Researcher: The target is the ATP-dependent DNA helicase RecG, or a portion of it: MILDTISTSTPEVTQEVTPEVRLLTILTSEMTRQQLKEALGLKDNEHFRRAYLIPALDAGLIEMTLPDKPRSSKQKYRLTDKGRLLRDSAN

The starting design is a 79-residue minibinder: SNDEDEEEKILVREIARLIRQALRQGDRDNLRRLVRWARGLVREHYRDGRRGHHHHDAEIARLIRELERLIRESERALQ

Co-folded model of the target and the binder:
């Protein structure tokens, strides 16, 4: 059974929202990939990228602070205007 | 570095998939964002000389060439 799809230790789905919206609610100011992964309680890099990071970038909800260096160790992510509106409407 | 190579493959595969989807859907705004992202991945691949021996992983080299092809196709579609 895929209990690790809810990789937090809590049994409840906190907001019953898409993974992307969960990402938006935990993203403060600018955060690295590792900070985002840890804040979401995820251990698997592939799952984090496929289910959270890439979809949020694809939807235009977050953006890279270093858009020309997607793989930089200094890369951080922040909300776009669209992401902020979606997060605020989900509150 | 093997973890870094696997992460590159994940990103390149997923961005290529999303570009193909945006092309099929005619989603021009998303296609522009994806192309910018894809160009960054390609640029990093060639400039990352310390660990970016593209010959030590033929799969990454193949994925990058395919992404380059998709970028060109997308730029033509956006004209």
């Amino acid at each position: 059974m895929i209990l690790d799809t809810i990789s937090t230790s809590t049994p409840e789905v906190t907001q019953e929202v898409t993974p992307e919206v969960r990402l938006l609610t935990i993203l403060t100011s600018e955060m690295t990939r590792q900070q985002l992964k840890e804040a979401l309680g995820l251990k698997d890099n592939e799952h984090f990228r496929r289910a959270y990071l890439i979809p949020a970038l694809d939807a235009g909800l977050i953006e890279m602070t270093l858009p020309d260096k997607p793989r930089s160790s200094k890369q951080k992510y922040r909300l776009t205007d669209k992401g902020r509106l979606l997060r605020d409407s989900a509150n | 570095s093997n973890d870094e190579d696997e992460e590159e493959k994940i990103l390149v595969r997923e961005i290529a998939r999303l570009i193909r989807q945006a092309l099929r859907q005619g989603d021009r705004d998303n296609l522009r964002r994806l192309v910018r992202w894809a160009r960054g991945l390609v640029r990093e691949h060639y400039r990352d000389g310390r660990r970016g021996h593209h010959h030590h992983d033929a799969e990454i080299a193949r994925l990058i060439r395919e992404l380059e092809r998709l970028i060109r196709e997308s730029e033509r579609a956006l004209q």

How does it sit?

Modeller: All structures and outcomes here come from comparing computed predictions, not from measurement. On the binder's first helix, Glu7, Glu8 and Glu14 form salt bridges with target Arg49, Arg71 and Arg50 respectively, while Leu18 rests against target Asp58. On the second helix, Trp37 lies across target Ile54, Leu57, Met64 and Pro70, and Leu41, Arg43 and Glu44 meet the target loop running from Pro67 to Ser72.

Researcher: What happens with Gln21 to Asn together with Arg36 to Phe?

Modeller: This mutant comes out ahead in the prediction and becomes the parent for further edits. Position 21, on the first helix, has no steady target contact before or after. On the second, Arg36 had none either, but Phe36 settles against target Pro67 and Asp68. Binder Arg33 gains a hydrogen bond to the target's Leu57 backbone, while Arg43 loses its salt bridge to target Asp68. An aromatic ring plausibly suits proline, though neither edit can be credited alone.

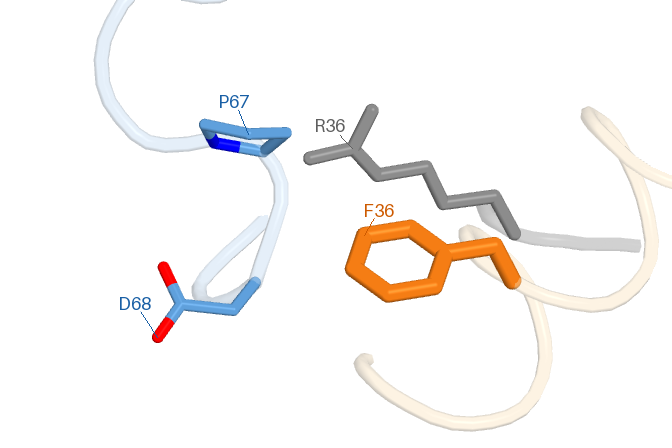
Arg36 to Phe beside target Pro67 and Asp68, with the old side chain gray, the new one orange and target residues blue. In every panel, a dashed line is a polar contact in that particular model; only those that persist from model to model count as bonds in the text.

Researcher: And Gly40 to Phe, on the second helix?

Modeller: It falls far behind the parent. Gly40 only grazes target Asp68 and Pro70, and the mutant cannot be placed reliably. The helix probably passes too close to the loop to fit a ring here.

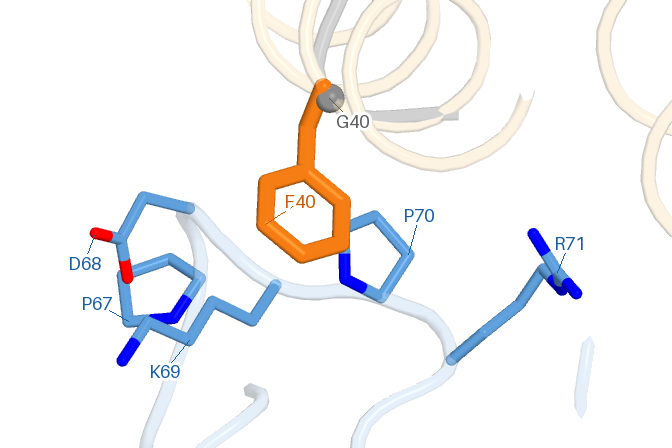
Gly40 to Phe, overlaid on the parent's pose, with target Pro67 through Arg71.

Researcher: How about Glu8 to Asp with Leu41 to Phe?

Modeller: The prediction puts that pair far behind. Asp8 still touches target Arg71 but loses the salt bridge, and Phe41 keeps leucine's contact with target Pro70 but not with Arg71. The binder also shifts. A looser hold on that arginine may be responsible, through either edit or both.

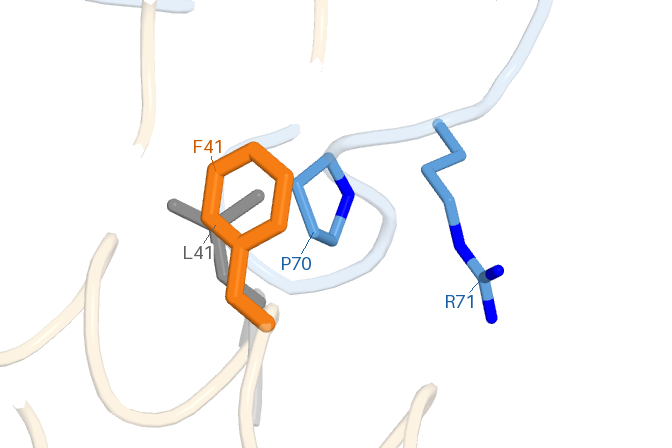
Leu41 to Phe near target Pro70 and Arg71, with the old binder overlaid on the new pose.

Researcher: What does Leu18 to Asn do?

Modeller: It comes out far behind. Leucine lies against Asp58 on a target helix, and with asparagine no dependable pose emerges. The side chains are similar in size, which suggests that leucine's nonpolar surface, or its stronger preference for a helix, matters.

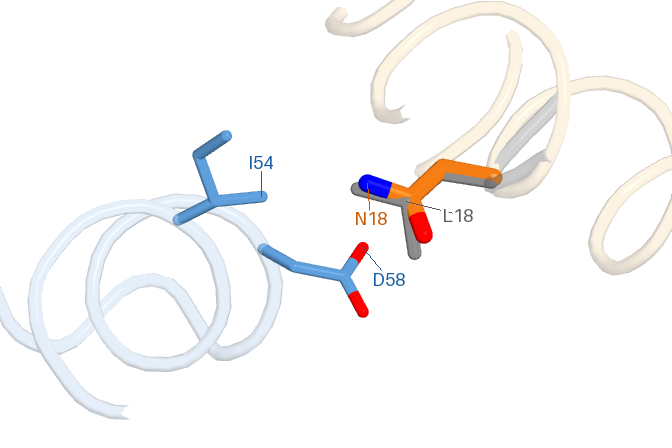
Leu18 to Asn, overlaid on the parent's pose, with target Ile54 and Asp58.

Researcher: And Asp3 to Lys combined with Leu18 to Ser?

Modeller: This mutant also lands far behind, and its placement is uncertain. Asp3, early in the first helix, has no lasting target contact, whereas serine removes most of the side chain that met target Asp58. Position 18 is the likelier cause, though the charge reversal could contribute.

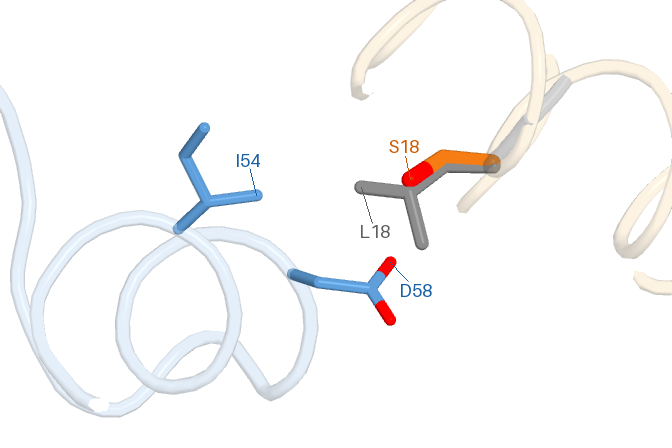
Leu18 to Ser, overlaid on the parent's pose, with target Ile54 and Asp58.

Researcher: What about His45 to Asp and Asp48 to Thr, further along the second helix?

Modeller: Together they trail far behind in the prediction. In the parent, His45 brushes target Arg71 and Asp48 forms a salt bridge with it. The mutant has no trustworthy pose. Losing that charge pair could explain it, but the edits cannot be separated.

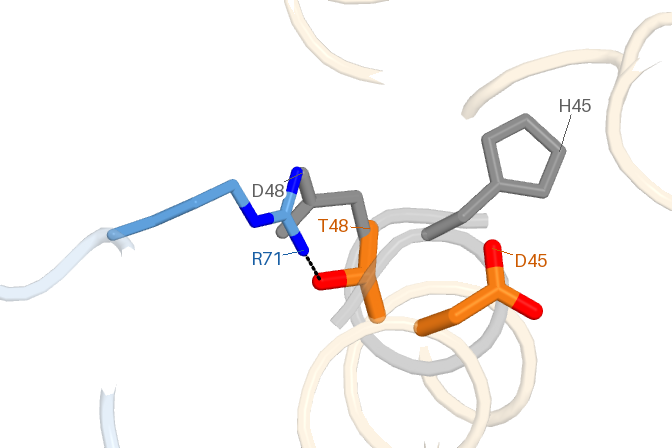
His45 to Asp and Asp48 to Thr around target Arg71.

Researcher: How does Glu14 to Ser fare?

Modeller: It comes out behind. Serine keeps the contact with target Ile54 but gives up the packing and salt bridge with target Arg50. Binder Glu7 gains a salt bridge to target Arg33 and loses its hydrogen bond to target Asn45. This basic patch seems to prefer an acid at binder position 14.

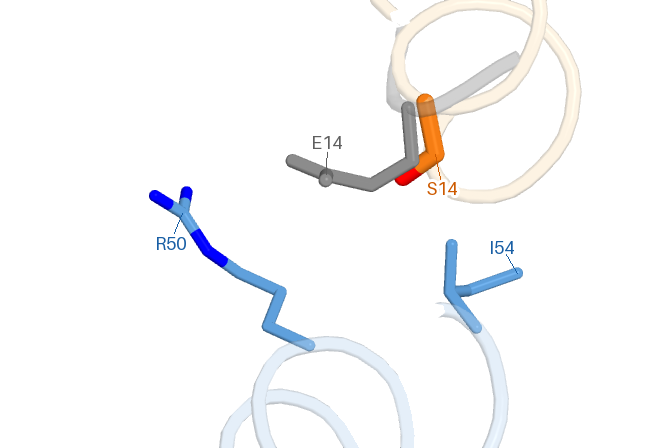
Glu14 to Ser beside target Arg50 and Ile54.

Researcher: And Glu8 to Asn?

Modeller: That puts the design far behind, without a well-defined pose. Glu8 both lies against target Arg71 and pairs with its charge. Asparagine is shorter, neutral and less suited to a helix, and any of these could matter.

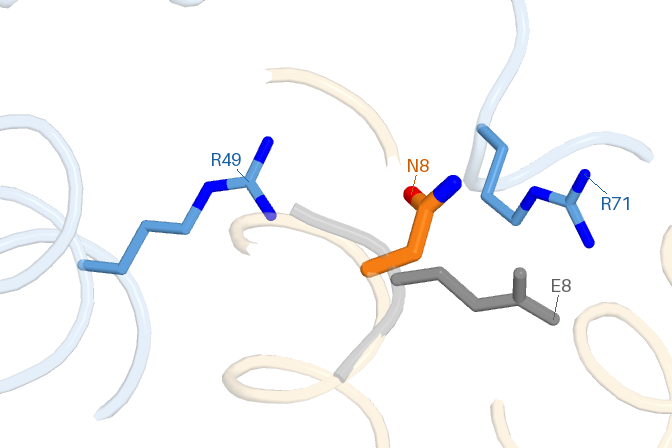
Glu8 to Asn with target Arg49 and Arg71.

Researcher: What comes of Leu18 to Arg plus Arg43 to His?

Modeller: The mutant is far behind in the prediction. The parent's Leu18 meets target Asp58, and its Arg43 hydrogen-bonds to the backbone of target Asp68. Arginine might look like a partner for Asp58, but no reliable arrangement appears. Losing leucine is a plausible cause, although the histidine's share is unknown.

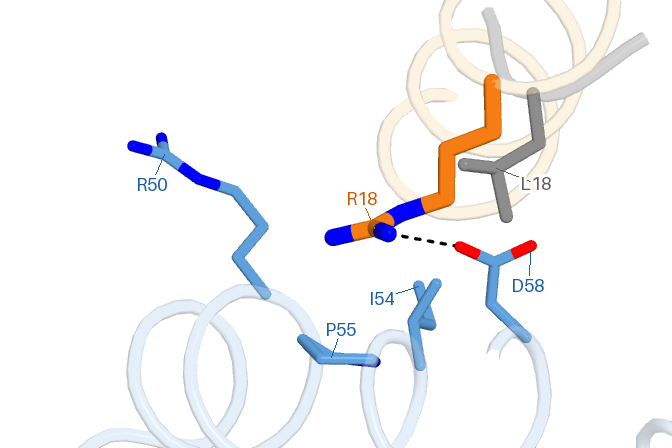
Leu18 to Arg among target Arg50, Ile54, Pro55 and Asp58.

Researcher: And Glu8 to Ile with Leu18 to Tyr?

Modeller: Far behind again, with no clear placement on the target. Isoleucine cannot make the salt bridge to target Arg71, and tyrosine puts a bulky ring where leucine met target Asp58. Either change might be enough.

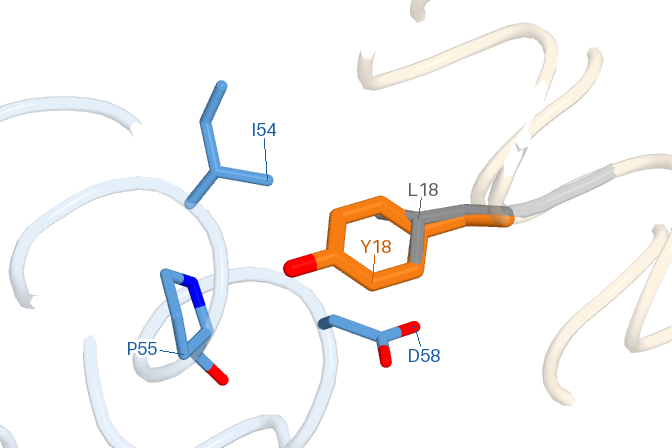
Leu18 to Tyr, overlaid on the parent's pose, with target Ile54, Pro55 and Asp58.

Researcher: What about Glu14 to Asp?

Modeller: It comes out ahead and is carried forward as the parent. The shorter acid stays against target Ile54 but moves its salt bridge from target Arg50 to Arg49. The pose shifts: binder Glu7 lets go of target Asn45 and Arg49, Leu18 gains packing against target Ile54 and Leu57, and Asn21 hydrogen-bonds to target Asp58. Set beside the serine result, this suggests that keeping the charge on a shorter side chain seats the helix better.

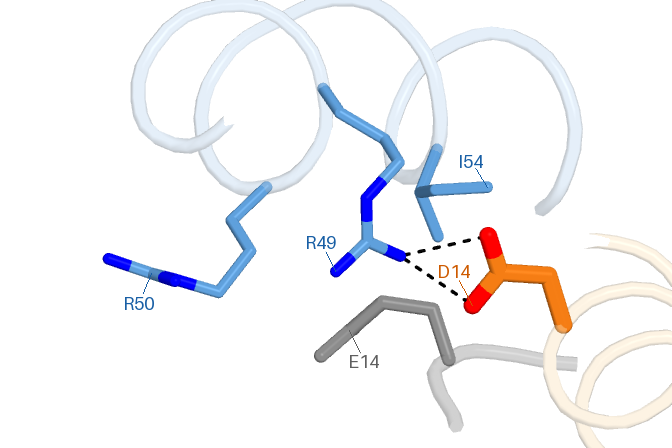
Glu14 to Asp with target Arg49, Arg50 and Ile54.

Researcher: How does Trp37 to Val do?

Modeller: The prediction places it ahead, so it becomes the parent. Tryptophan was touching target Leu57, Glu63, Met64 and Pro67. Valine keeps Met64 and Pro67 and adds Pro70, while binder Leu18 loses target Ile54. A compact nonpolar side chain may fit better between the methionine and the prolines.

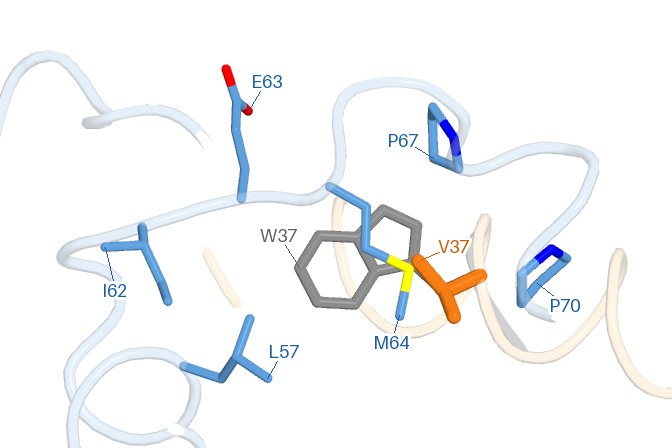
Trp37 to Val among target Leu57, Glu63, Met64, Pro67 and Pro70.

Researcher: And Glu8 to Gln?

Modeller: It comes out about level, so the parent keeps Glu8. Glutamine loses the salt bridge but still lies along target Arg71. Since asparagine fell far behind, length or helix preference may count for more than charge here, though that mutant had an earlier parent.

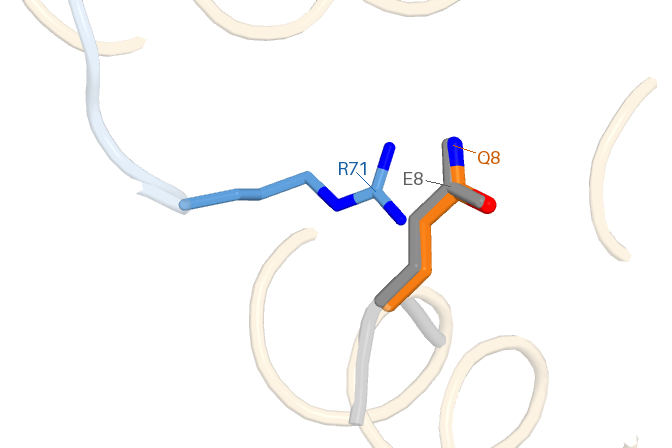
Glu8 to Gln beside target Arg71.

Researcher: What does Phe36 to Gln change?

Modeller: The result is roughly a tie, and Phe36 stays. Glutamine keeps the contact with target Pro67 and replaces packing against target Asp68 with a hydrogen bond, while binder Arg33 picks up target Thr80. An aromatic ring is apparently not required beside this loop.

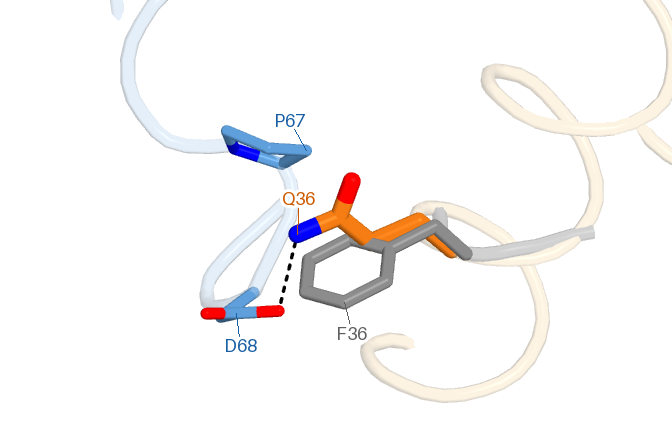
Phe36 to Gln with target Pro67 and Asp68.

Researcher: How about Leu41 to Val?

Modeller: It runs about even with the parent and is not kept. Valine touches target Pro70 but no longer reaches Arg71. Binder Leu11 switches from that proline to the arginine, which may compensate.

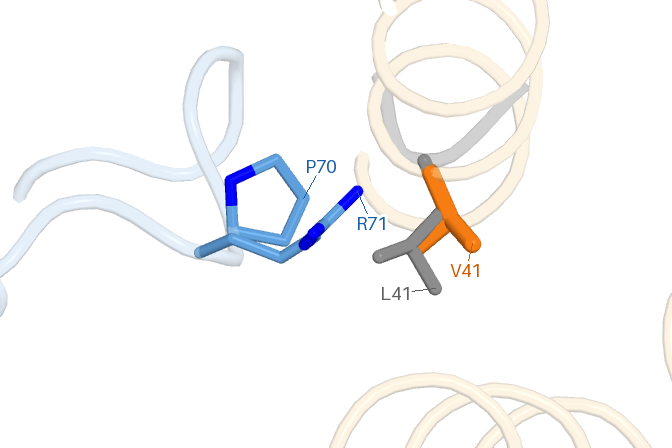
Leu41 to Val near target Pro70 and Arg71.

Researcher: And Leu41 to Ala?

Modeller: This too is about level in the prediction, so Leu41 remains. Alanine loses target Arg71 and only skims Pro70, but binder Leu11 now reaches the arginine and Glu44 the proline. Neighbours seem able to cover for a smaller side chain.

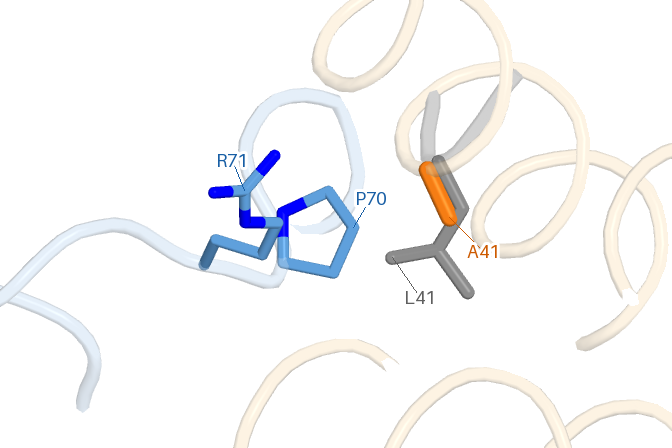
Leu41 to Ala near target Pro70 and Arg71.

Researcher: What happens with Leu18 to Lys and Arg43 to Lys?

Modeller: The pair drops far behind, leaving the pose unresolved. In the parent, Leu18 sits against target Leu57 and Asp58, and Arg43 bonds to the target's Asp68 backbone. A charge in place of leucine is the likelier problem, given the other mutants at position 18.

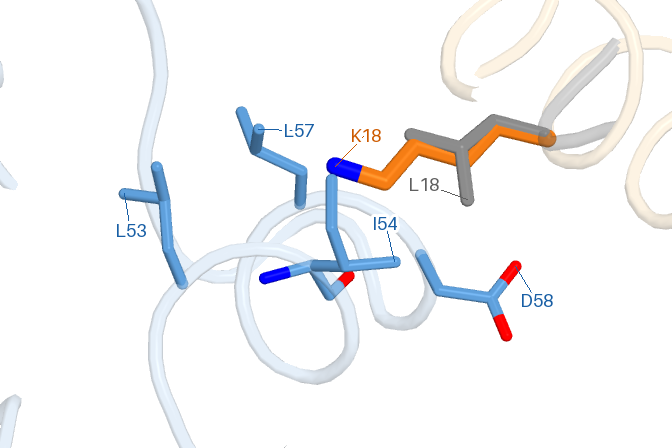
Leu18 to Lys, overlaid on the parent's pose, with target Leu53, Ile54, Leu57 and Asp58.

Researcher: And Arg43 to Asp alone?

Modeller: It comes out essentially level, and the parent stands. The hydrogen bond to the target's Asp68 backbone disappears, and aspartate finds no steady partner. That bond looks dispensable, which points further toward position 18 in the mutants that changed both.

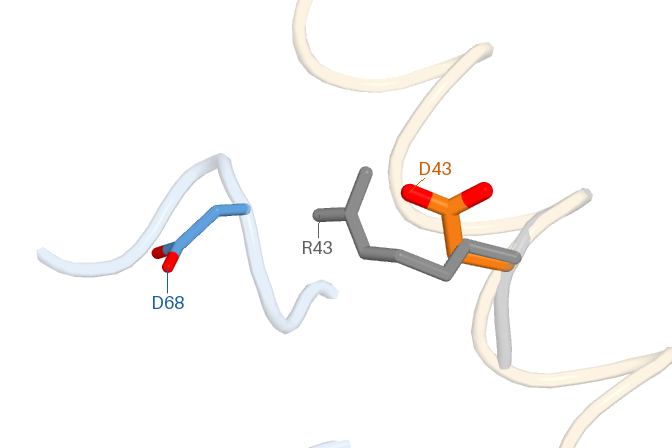
Arg43 to Asp beside target Asp68.

Researcher: Which design is best overall?

Modeller: The one carrying Glu14 to Asp, Gln21 to Asn, Arg36 to Phe and Trp37 to Val. It comes out far ahead of the start in the prediction, with a confidently modelled interface. Its sequence is: SNDEDEEEKILVRDIARLIRNALRQGDRDNLRRLVFVARGLVREHYRDGRRGHHHHDAEIARLIRELERLIRESERALQ

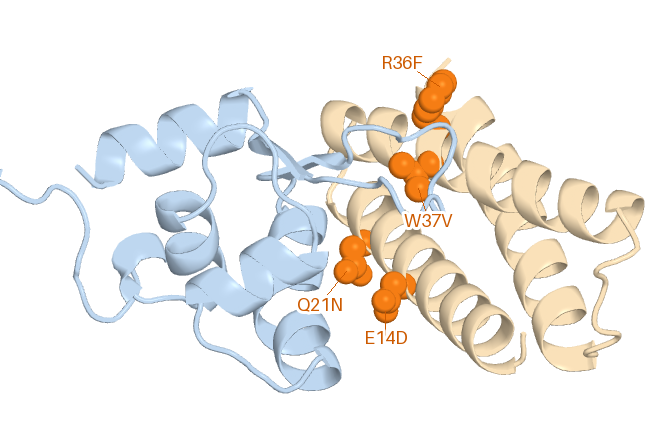
The whole final complex, with the target pale blue, the binder pale orange and side chains that differ from the start as orange spheres.

Researcher: What does this target want from a binder?

Modeller: On the binder's first helix, the predictions favor leucine at 18 against target Leu57 and Asp58, a short acid at 14 paired with target Arg49, and glutamate or glutamine at 8 reaching target Arg71. On the second, they favor compact, nonpolar valine at 37 against target Met64, Pro67 and Pro70, with either phenylalanine or glutamine at 36. Binder Asn21 and Asn30 hydrogen-bond around target Asp58, and Glu44 and Asp48 engage target Arg71, though their individual worth is untested. Position 41 tolerates smaller nonpolar side chains, and 43 can do without its arginine.

The predictions argue against a bulky ring in place of Gly40, asparagine at 8, serine at 14, and changing His45 and Asp48 together. Every mutant with a polar, charged or aromatic replacement for Leu18 falls far behind, although only asparagine appears as a single edit.